How do you grip a row of helices on which oily and charged side chains lie side by side? That is the problem posed by this site on the DUF2383 domain-containing protein from Salibacterium salarium. Aromatic rings gain from being covered, while the glutamates and arginines among them need water or a polar partner.

Here is the target: MLSSTYQDVVEGVLALVERLEKAEQQFLQNYKEFLQTVEEGIGSVAYFYREGFEENGDRLFTQMMEGFDPISSDNMTMLYLFSQKKELGSEMQVFHEKVEKAKKIEELSSIEEKMEQLTSEFMPAFQRWKILVDNVAE

And here is our starting minibinder, of 69 residues: MSAKSESKAKRLERANDFLENLEKILRRFRKGFIPGDEDSGDEVADSFRELARRFREELREAADDDDDD

The two are predicted to dock like this:
Amino acid sequence: MLSSTYQDVVEGVLALVERLEKAEQQFLQNYKEFLQTVEEGIGSVAYFYREGFEENGDRLFTQMMEGFDPISSDNMTMLYLFSQKKELGSEMQVFHEKVEKAKKIEELSSIEEKMEQLTSEFMPAFQRWKILVDNVAE
Amino acid sequence: MSAKSESKAKRLERANDFLENLEKILRRFRKGFIPGDEDSGDEVADSFRELARRFREELREAADDDDDD
């Protein structure tokens, strides 16, 4: 009776592990492509700022950063994939802190300041994170 | 056509490429979240679908401003 209950728990864990392995491969490939797509959108934000379309740049960038909220550093799938190694988990936290700061770009006084934050603070953190993700095996 | 017209066309091309790629990845991205986290995929898709709708409106408005003569 107790061993039967124990076997039910063990079987449930093994089934979860199998589903997690399949999800890991699919999510990782999709996440890599997602980051590549976000990079293209950041290019459009930079273009808006360079052309003087400040409100368009602010809106696009802020909405893109808010789009990370469901896949932030406390999301179950993100933690499963990227917190298996402490260093990678710490880098994930650093990147998402930069995302949170980037959401406040509208509060900066000028397009020049916004462009500086985009190119000198957000983009280096984003590209570092993208490289780390691209190097995750398989 | 002037250099400004060519620059505007490149601006629109990059933005459209971004939106097309975003829509493609969102269809796949809704799958692959681990069991128990399925709502997160829908939330990502909903947020970026709204962004795409809004951004297309803003691109159209910006293009019209350059075309009024």

Every structure and binding outcome we discuss is computed, and nothing has been measured. The binder presents two helices joined by a loop, and we compare each mutant with the parent, the best design so far.

We begin with R11Q+S40G+F48D. The binder's Arg11 rests on target Tyr47 and Phe53, its Ser40 hydrogen-bonds to Asn75, and its Phe48 lies against Phe34, Met64 and Gly67. For this mutant, the predicted association is disfavored relative to the parent. No reliable pose emerges. Putting a carboxylate on a nonpolar patch is a plausible cause, though we cannot separate the swaps.

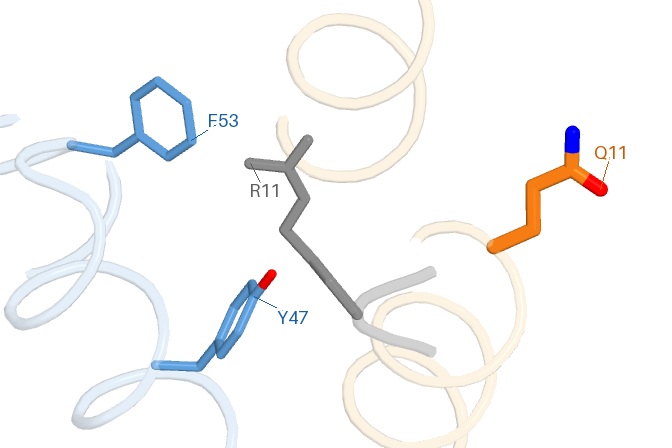
R11Q overlaid on the earlier pose near target Tyr47 and Phe53, with old side chains gray, new ones orange and target residues blue in all close-ups. Each close-up shows one of several predicted models, with close polar atoms joined by dashes; some don't hold up in repeat predictions, and the text doesn't count them.

Next we examine I25R+P35A. Binder Ile25 nestles against target Asn30, Glu33 and Phe34, while Pro35 only grazes Leu16, Arg19, Leu20 and Met76. Predicted binding is diminished, and the binder has no dependable placement. Arginine may be a poor cover for Phe34, or losing proline may loosen the loop.

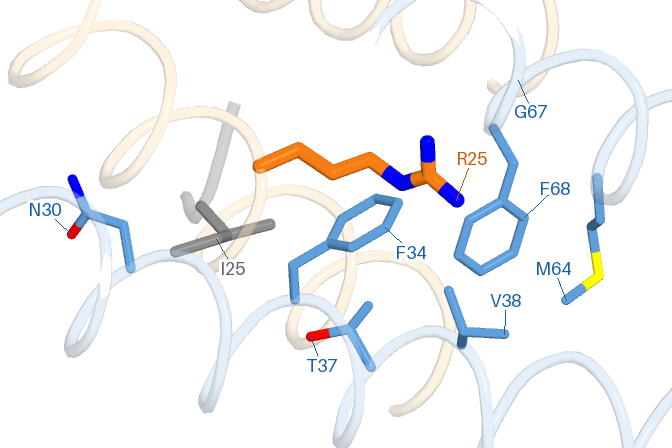
I25R overlaid on the earlier pose, with target Asn30, Phe34, Thr37 and Met64.

Consider D17E+D37E. Binder Asp17 has no lasting contact, but Asp37, in the loop, hydrogen-bonds to target Asn75 and Thr77 and touches Met76. Versus the parent, this mutant is predicted to bind worse, with an uncertain pose. Both charges are preserved, so perhaps an extra methylene is enough to misalign the loop's hydrogen bonds.

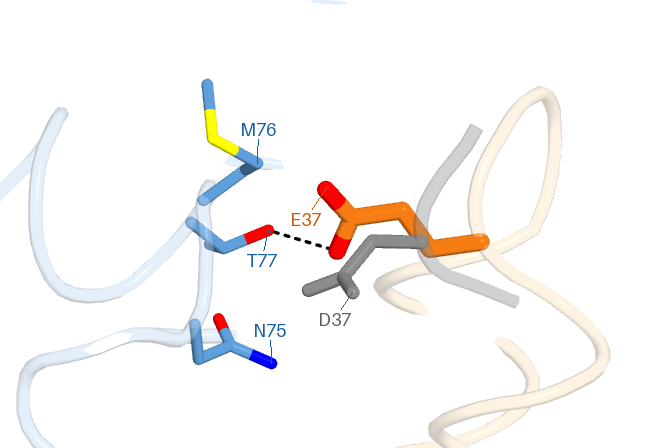
D37E with target Asn75, Met76 and Thr77.

I25N+D37Y revisits the binder's isoleucine on target Phe34 and its aspartate beside Asn75 and Thr77. The modelled association is again less favorable, and no trustworthy pose appears. Asparagine offers less nonpolar surface, and tyrosine replaces a compact carboxylate with a bulky ring. Either could be responsible.

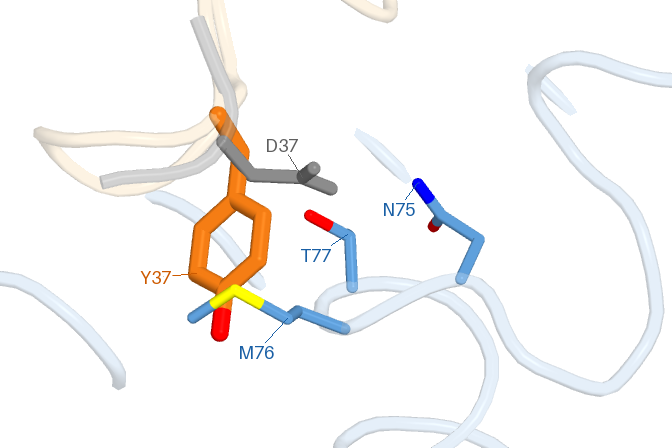
D37Y overlaid on the earlier pose, with target Asn75, Met76 and Thr77.

Now take L22I+R28Y+P35Y. Binder Leu22 touches target Thr37, Arg28 forms a salt bridge with Glu33 and a backbone hydrogen bond with Asn30, and Pro35 is peripheral. The swaps weaken computed binding and leave the pose unresolved. Tyrosine cannot supply the salt bridge, which may matter alongside the changes in shape. Our parent is still the starting design.

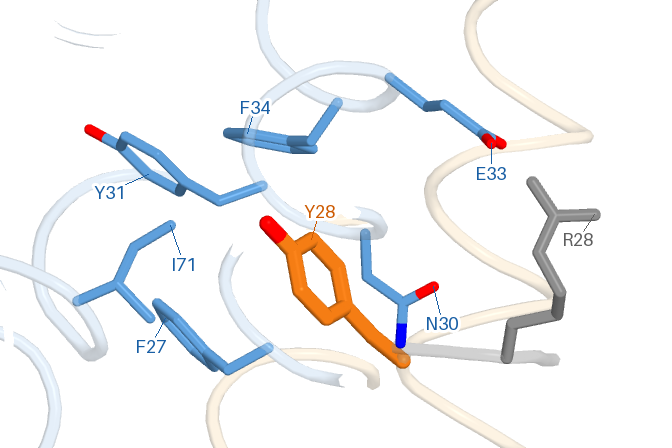
R28Y overlaid on the earlier pose, with target Asn30, Tyr31, Glu33 and Phe34.

In F18I+E58Q, the binder gives up a ring spread across target Thr37, Glu40, Gly41, Leu60 and Met64, and a glutamate paired with Arg59. Versus the parent, it is predicted to bind far better, and both swaps are carried forward.

Ile18 touches just Glu40 and Gly41, and Gln58 hydrogen-bonds to Asn56. Along the binder's first helix, Ala15 now reaches target Phe48, Leu19 reaches Leu60, and Leu22 reaches Val38, although some hydrogen bonds to Asn30 and Asn75 disappear. Glycine leaves a target surface open to close approach, so a smaller residue opposite it may let the whole helix settle. The glutamine could contribute as well.

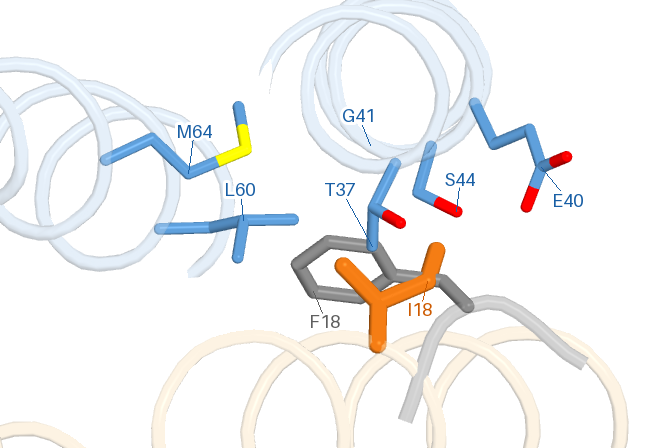
F18I with target Thr37, Glu40, Gly41, Leu60 and Met64.

We turn to L19F+F48E+Q58F. Binder Leu19 contacts target Leu60 and Gln63, the binder's Phe48 covers Gln63, Met64 and Gly67, and Gln58 bonds to Asn56. The predicted association is strongly disfavored relative to the parent. The pose shifts: Phe19 keeps the leucine's partners and Phe58 leans on Asn56 and Arg59, but Glu48 holds nothing steadily. As with aspartate earlier, an acid seems ill suited to this patch, and the lost Asn56 bond may add to the cost.

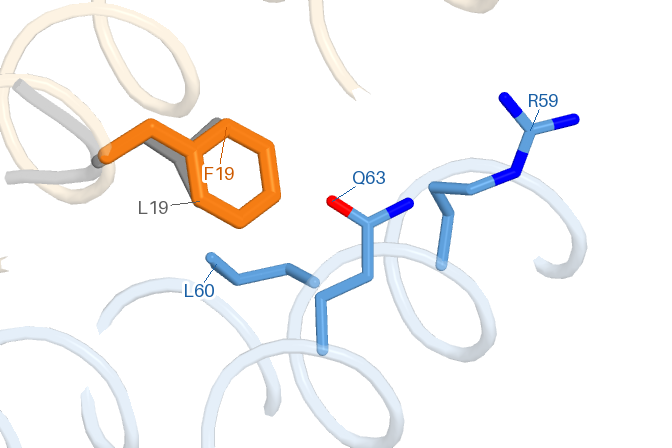
L19F with target Arg59, Leu60 and Gln63.

What about K8W+R14H+V44F? Binder Lys8 lies on target Phe53 and makes a backbone hydrogen bond with Tyr47, Arg14 brushes Ser44, and Val44 sits on Pro70. Predicted binding is diminished. Yet Trp8 retains the lysine's contacts, His14 meets Glu40 and bonds to Ser44, and Phe44 extends to Glu66 and Gly67. Binder Leu22 does lose Val38, and Ile34 its backbone bond to Thr77, so the added bulk may disturb the fit elsewhere.

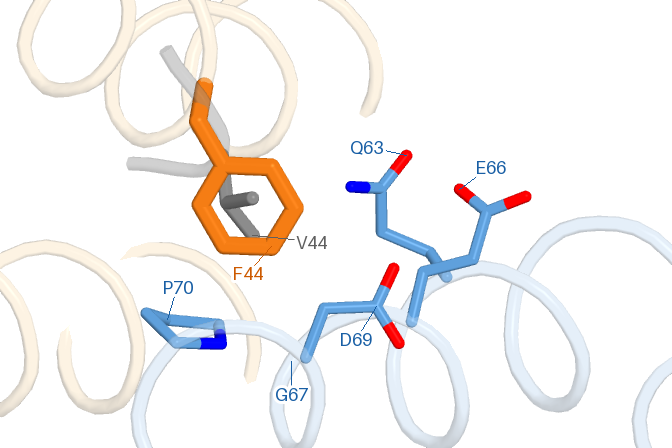
V44F with target Glu66, Gly67 and Pro70.

L12V+L22G changes the binder's Leu12, on target Phe48, and Leu22, now surrounded by Phe34, Thr37, Val38 and Met64. Versus the parent, we expect it to bind far worse, and no credible pose remains. Glycine would both empty a hydrophobic pocket and destabilize the helix, making it the likelier culprit, although valine also shortens a contacting side chain.

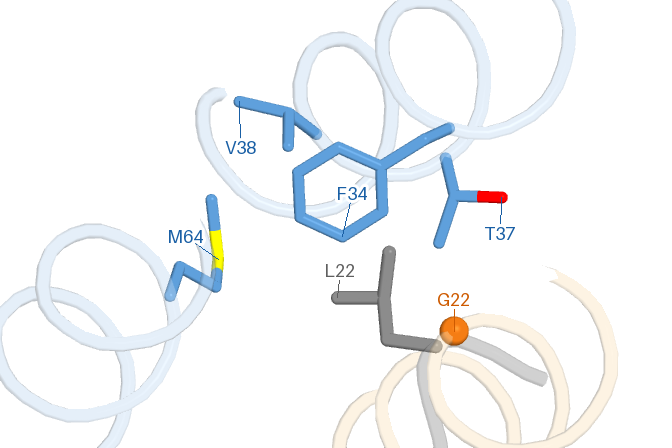
L22G with target Phe34, Thr37, Val38 and Met64.

Then comes F29A+S40N. The binder's Phe29 sits among target Phe27, Asn30, Tyr31, Phe34 and Ile71, whereas Ser40 hardly reaches Pro70. The computed association is much less favorable than the parent's, with no settled pose. A methyl group cannot fill in for a ring in that aromatic cluster, which probably explains more than the peripheral asparagine does.

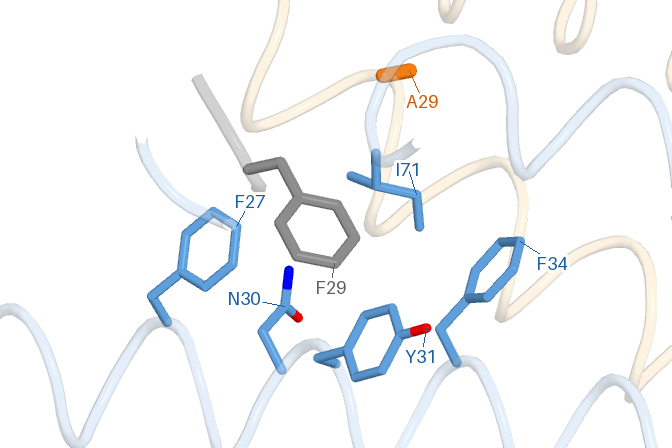
F29A overlaid on the earlier pose, with target Phe27, Asn30, Tyr31, Phe34 and Ile71.

Let us examine K8H+S40L+E43R. Binder Lys8 contacts target Tyr47 and Phe53, Ser40 skims Pro70, and Glu43 has no stable partner. Predicted binding is enhanced, and this mutant becomes the parent. His8 hydrogen-bonds to Tyr47 and lies against target Phe48 and Phe53, Leu40 covers Asp69 and Pro70, and Arg43 stays free. Better packing at both ends of the site may outweigh binder Ile34 letting go of Thr77, but no swap can claim the gain alone.

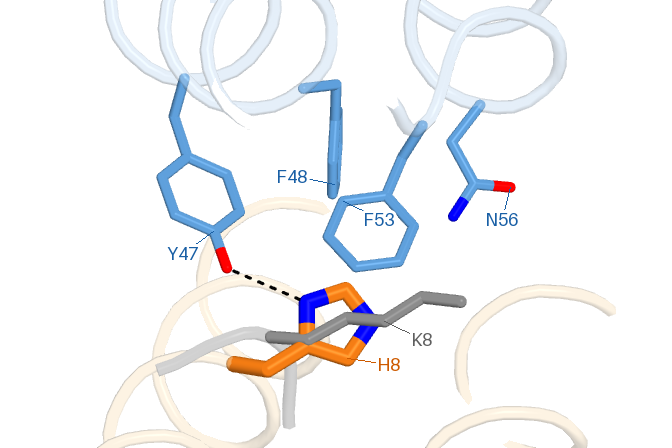
K8H with target Tyr47, Phe48, Phe53 and Asn56.

In K4R+I25L, binder Lys4 starts without a steady contact, and Ile25 rests on target Asn30, Glu33 and Phe34. Versus the parent, the mutant is predicted to bind about equally well, and we keep the parent. Arg4 finds no partner, while Leu25 preserves the packing on Glu33 and Phe34 and the backbone bond to Asn30. Either aliphatic isomer apparently serves.

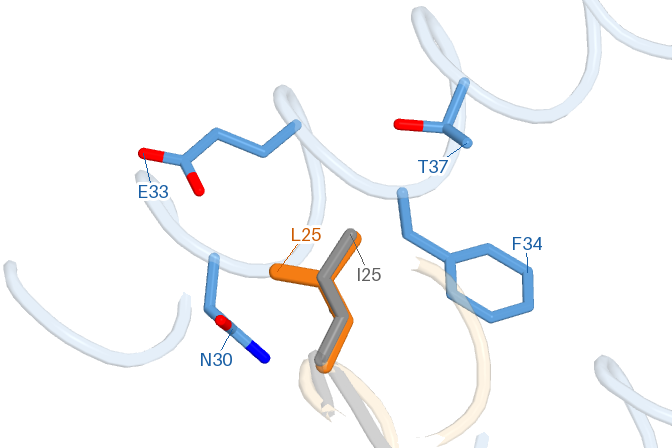
I25L with target Asn30, Glu33, Phe34 and Thr37.

K4R+R11A combines that swap of the unengaged lysine with one at binder Arg11, which lies on target Tyr47, close to the like charge of Arg50. The predicted association is favored over the parent, so both swaps stay.

Ala11 fits against target Tyr47 and Phe48. Arg4 now touches Phe53 and bonds to the backbone of Glu51, and His8 moves its hydrogen bond from Tyr47 to Asn56. Since K4R brought no evident gain in its previous pairing, we may infer that removing bulk and repulsion at position 11 lets this end of the helix engage.

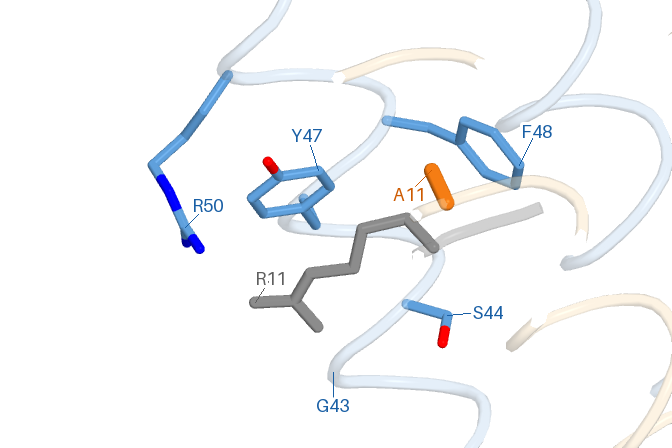
R11A with target Ser44, Tyr47, Phe48 and Arg50.

Next is I25L+R54E. Binder Ile25 rests on target Glu33 and Phe34, and Arg54 sits near another positive charge, target Arg59. Modelled binding is essentially unaffected, and the parent stands. Leu25 reproduces the old contacts, and Glu54 forms a salt bridge with Arg59. An exposed ion pair may gain little over the hydration it replaces.

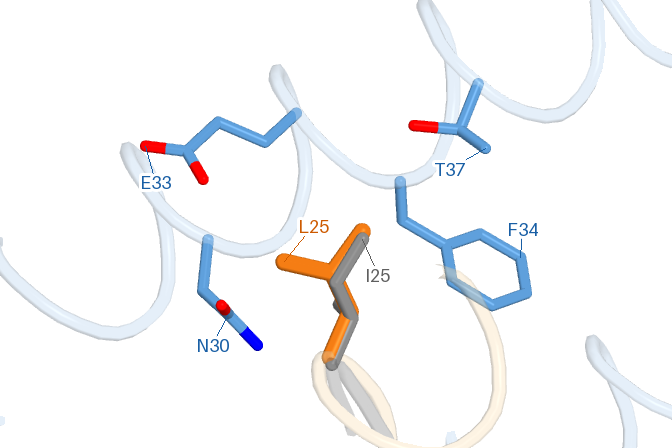
I25L with target Asn30, Glu33, Phe34 and Thr37.

R54E+L59A makes the same charge reversal opposite target Arg59 and trims binder Leu59, which by now has no regular contact. This mutant is expected to bind about as well as the parent, which we retain. The salt bridge returns, Ala59 touches nothing consistently, and binder Phe55 loses target Phe48. Again the ion pair brings no visible benefit.

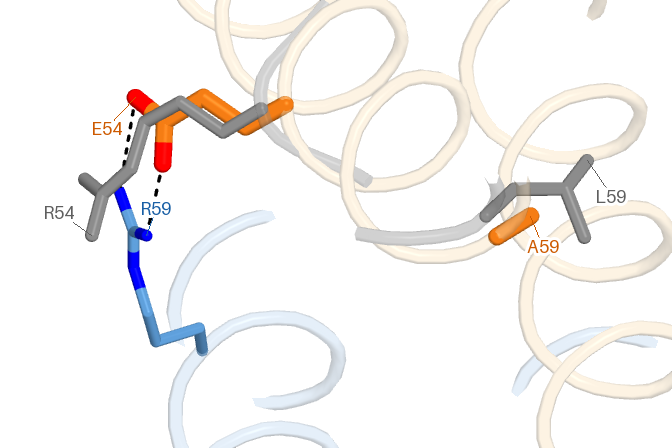
R54E and L59A with target Arg59.

With F33W+S47N, we change binder Phe33, only lightly touching target Asn75 and Thr77, and Ser47, hydrogen-bonded to Gln63. The predicted association is on par with the parent, so neither swap is kept. Trp33 reaches Ala23, Gln26 and Phe27, but Asn47 merely grazes Gln63, and binder Leu22 and Arg28 lose packing on Val38 and Asn30. Gains and losses may cancel.

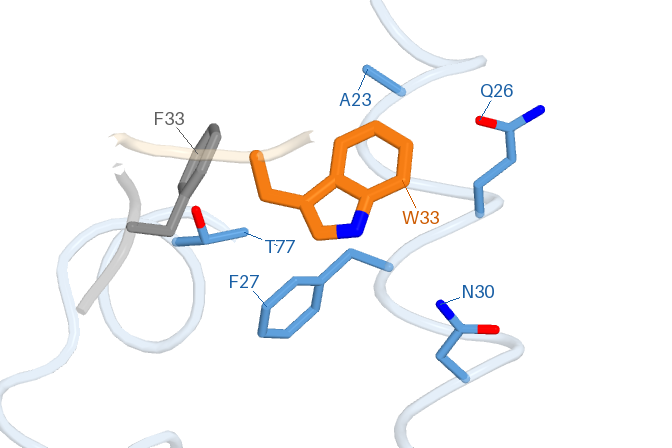
F33W with target Ala23, Gln26 and Phe27, the old binder overlaid on the new pose.

Now we examine V44K+Q58A. Binder Val44 sits on target Pro70, and Gln58 bonds to Asn56. Computed binding is sharply diminished. Lys44 still touches Pro70 and even gains a salt bridge with Glu66, while Ala58 loses its hold. The missing hydrogen bond is a suspect, but so is a long side chain at position 44, where phenylalanine also belonged to a poorer mutant.

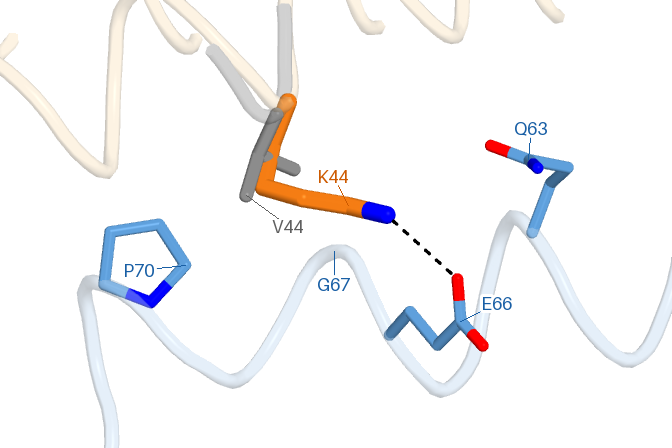
V44K with target Gln63, Glu66, Gly67 and Pro70.

In K10R+I34M, binder Lys10 has no persistent partner and Ile34 scarcely meets target Asn75. Versus the parent, it is predicted to bind about equally well, and is not carried forward. Neither new side chain makes a steady contact, and packing elsewhere changes only locally, consistent with both positions lying outside the present interface.

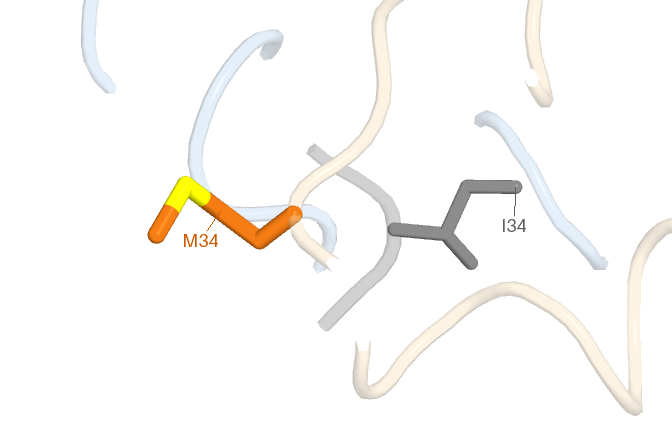
I34M with the old binder overlaid on the new pose, and no target residue near enough to draw.

Take L12M+I18L+L51H. Binder Leu12 lies on target Phe48, Ile18 on Glu40 and Gly41, and Leu51 on Arg59 and Gln63. The predicted association is disfavored relative to the parent. Met12 only skims Phe48 and Asn56, while His51 adds hydrogen bonds to Arg59 and Gln63. Leu18 spreads to Thr37 and Met64, as the original phenylalanine did, and binder Leu22 loses Val38 and Met64 while Arg14 loses its salt bridge with Glu40. Position 18 may be crowding its neighbors out, though it is not tested alone.

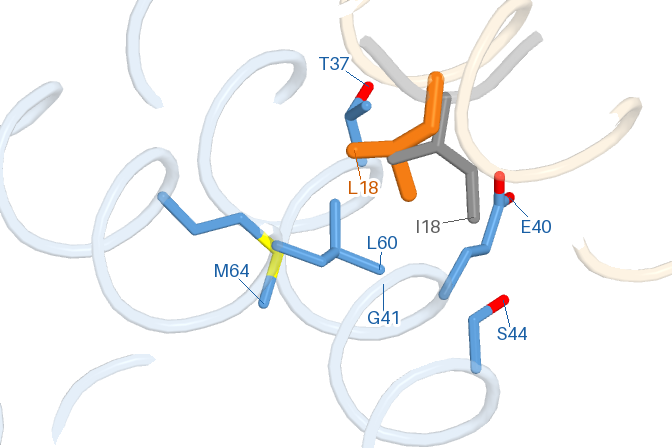
I18L with target Thr37, Glu40, Gly41 and Met64.

The best design overall therefore carries K4R+K8H+R11A+F18I+S40L+E43R+E58Q. It is predicted to bind far better than the start, with a confidently modelled interface.

Its sequence is: MSARSESHAKALERANDILENLEKILRRFRKGFIPGDEDLGDRVADSFRELARRFREQLREAADDDDDD

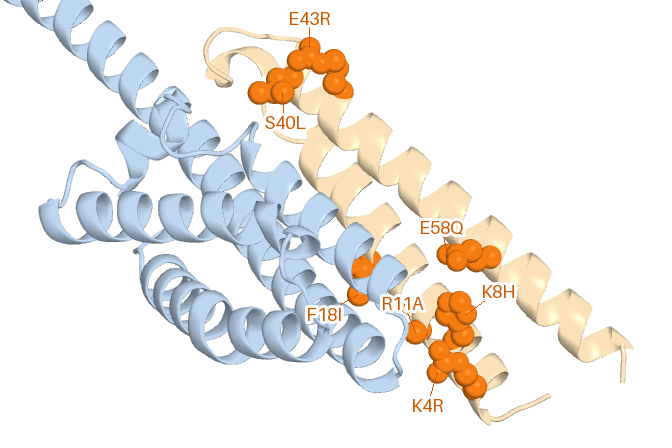
The final complex, with the target pale blue, the binder pale orange and side chains that differ from the start as orange spheres.

So what does this target want? Remembering that the swaps came in groups, the predictions favor a hydrophobic core: binder Leu22 among target Phe34, Thr37, Val38 and Met64, Phe29 in the aromatic cluster around Phe27 and Tyr31, and the binder's Phe48 over Met64 and Gly67. Position 25 takes isoleucine or leucine against Phe34, and leucines at 12 and 19 cover target Phe48 and Leu60.

Where the helices approach closely, the predictions favor compact binder side chains: alanine at 11 against Tyr47, isoleucine at 18 over Gly41, and valine at 44, joined by Leu40, on Pro70. Around the rim they favor binder Arg4 and His8 beside Phe53, Gln58 bonded to Asn56, and Arg14 and Arg28 paired with Glu40 and Glu33.

They argue against acids at binder position 48, polar residues at 25, stripping the side chains from 22 or 29, and crowding 11 or 18. New salt bridges to target Arg59 or Glu66 come with no predicted gain, so these models favor preserving the close fit of the core over collecting extra contacts at its edge.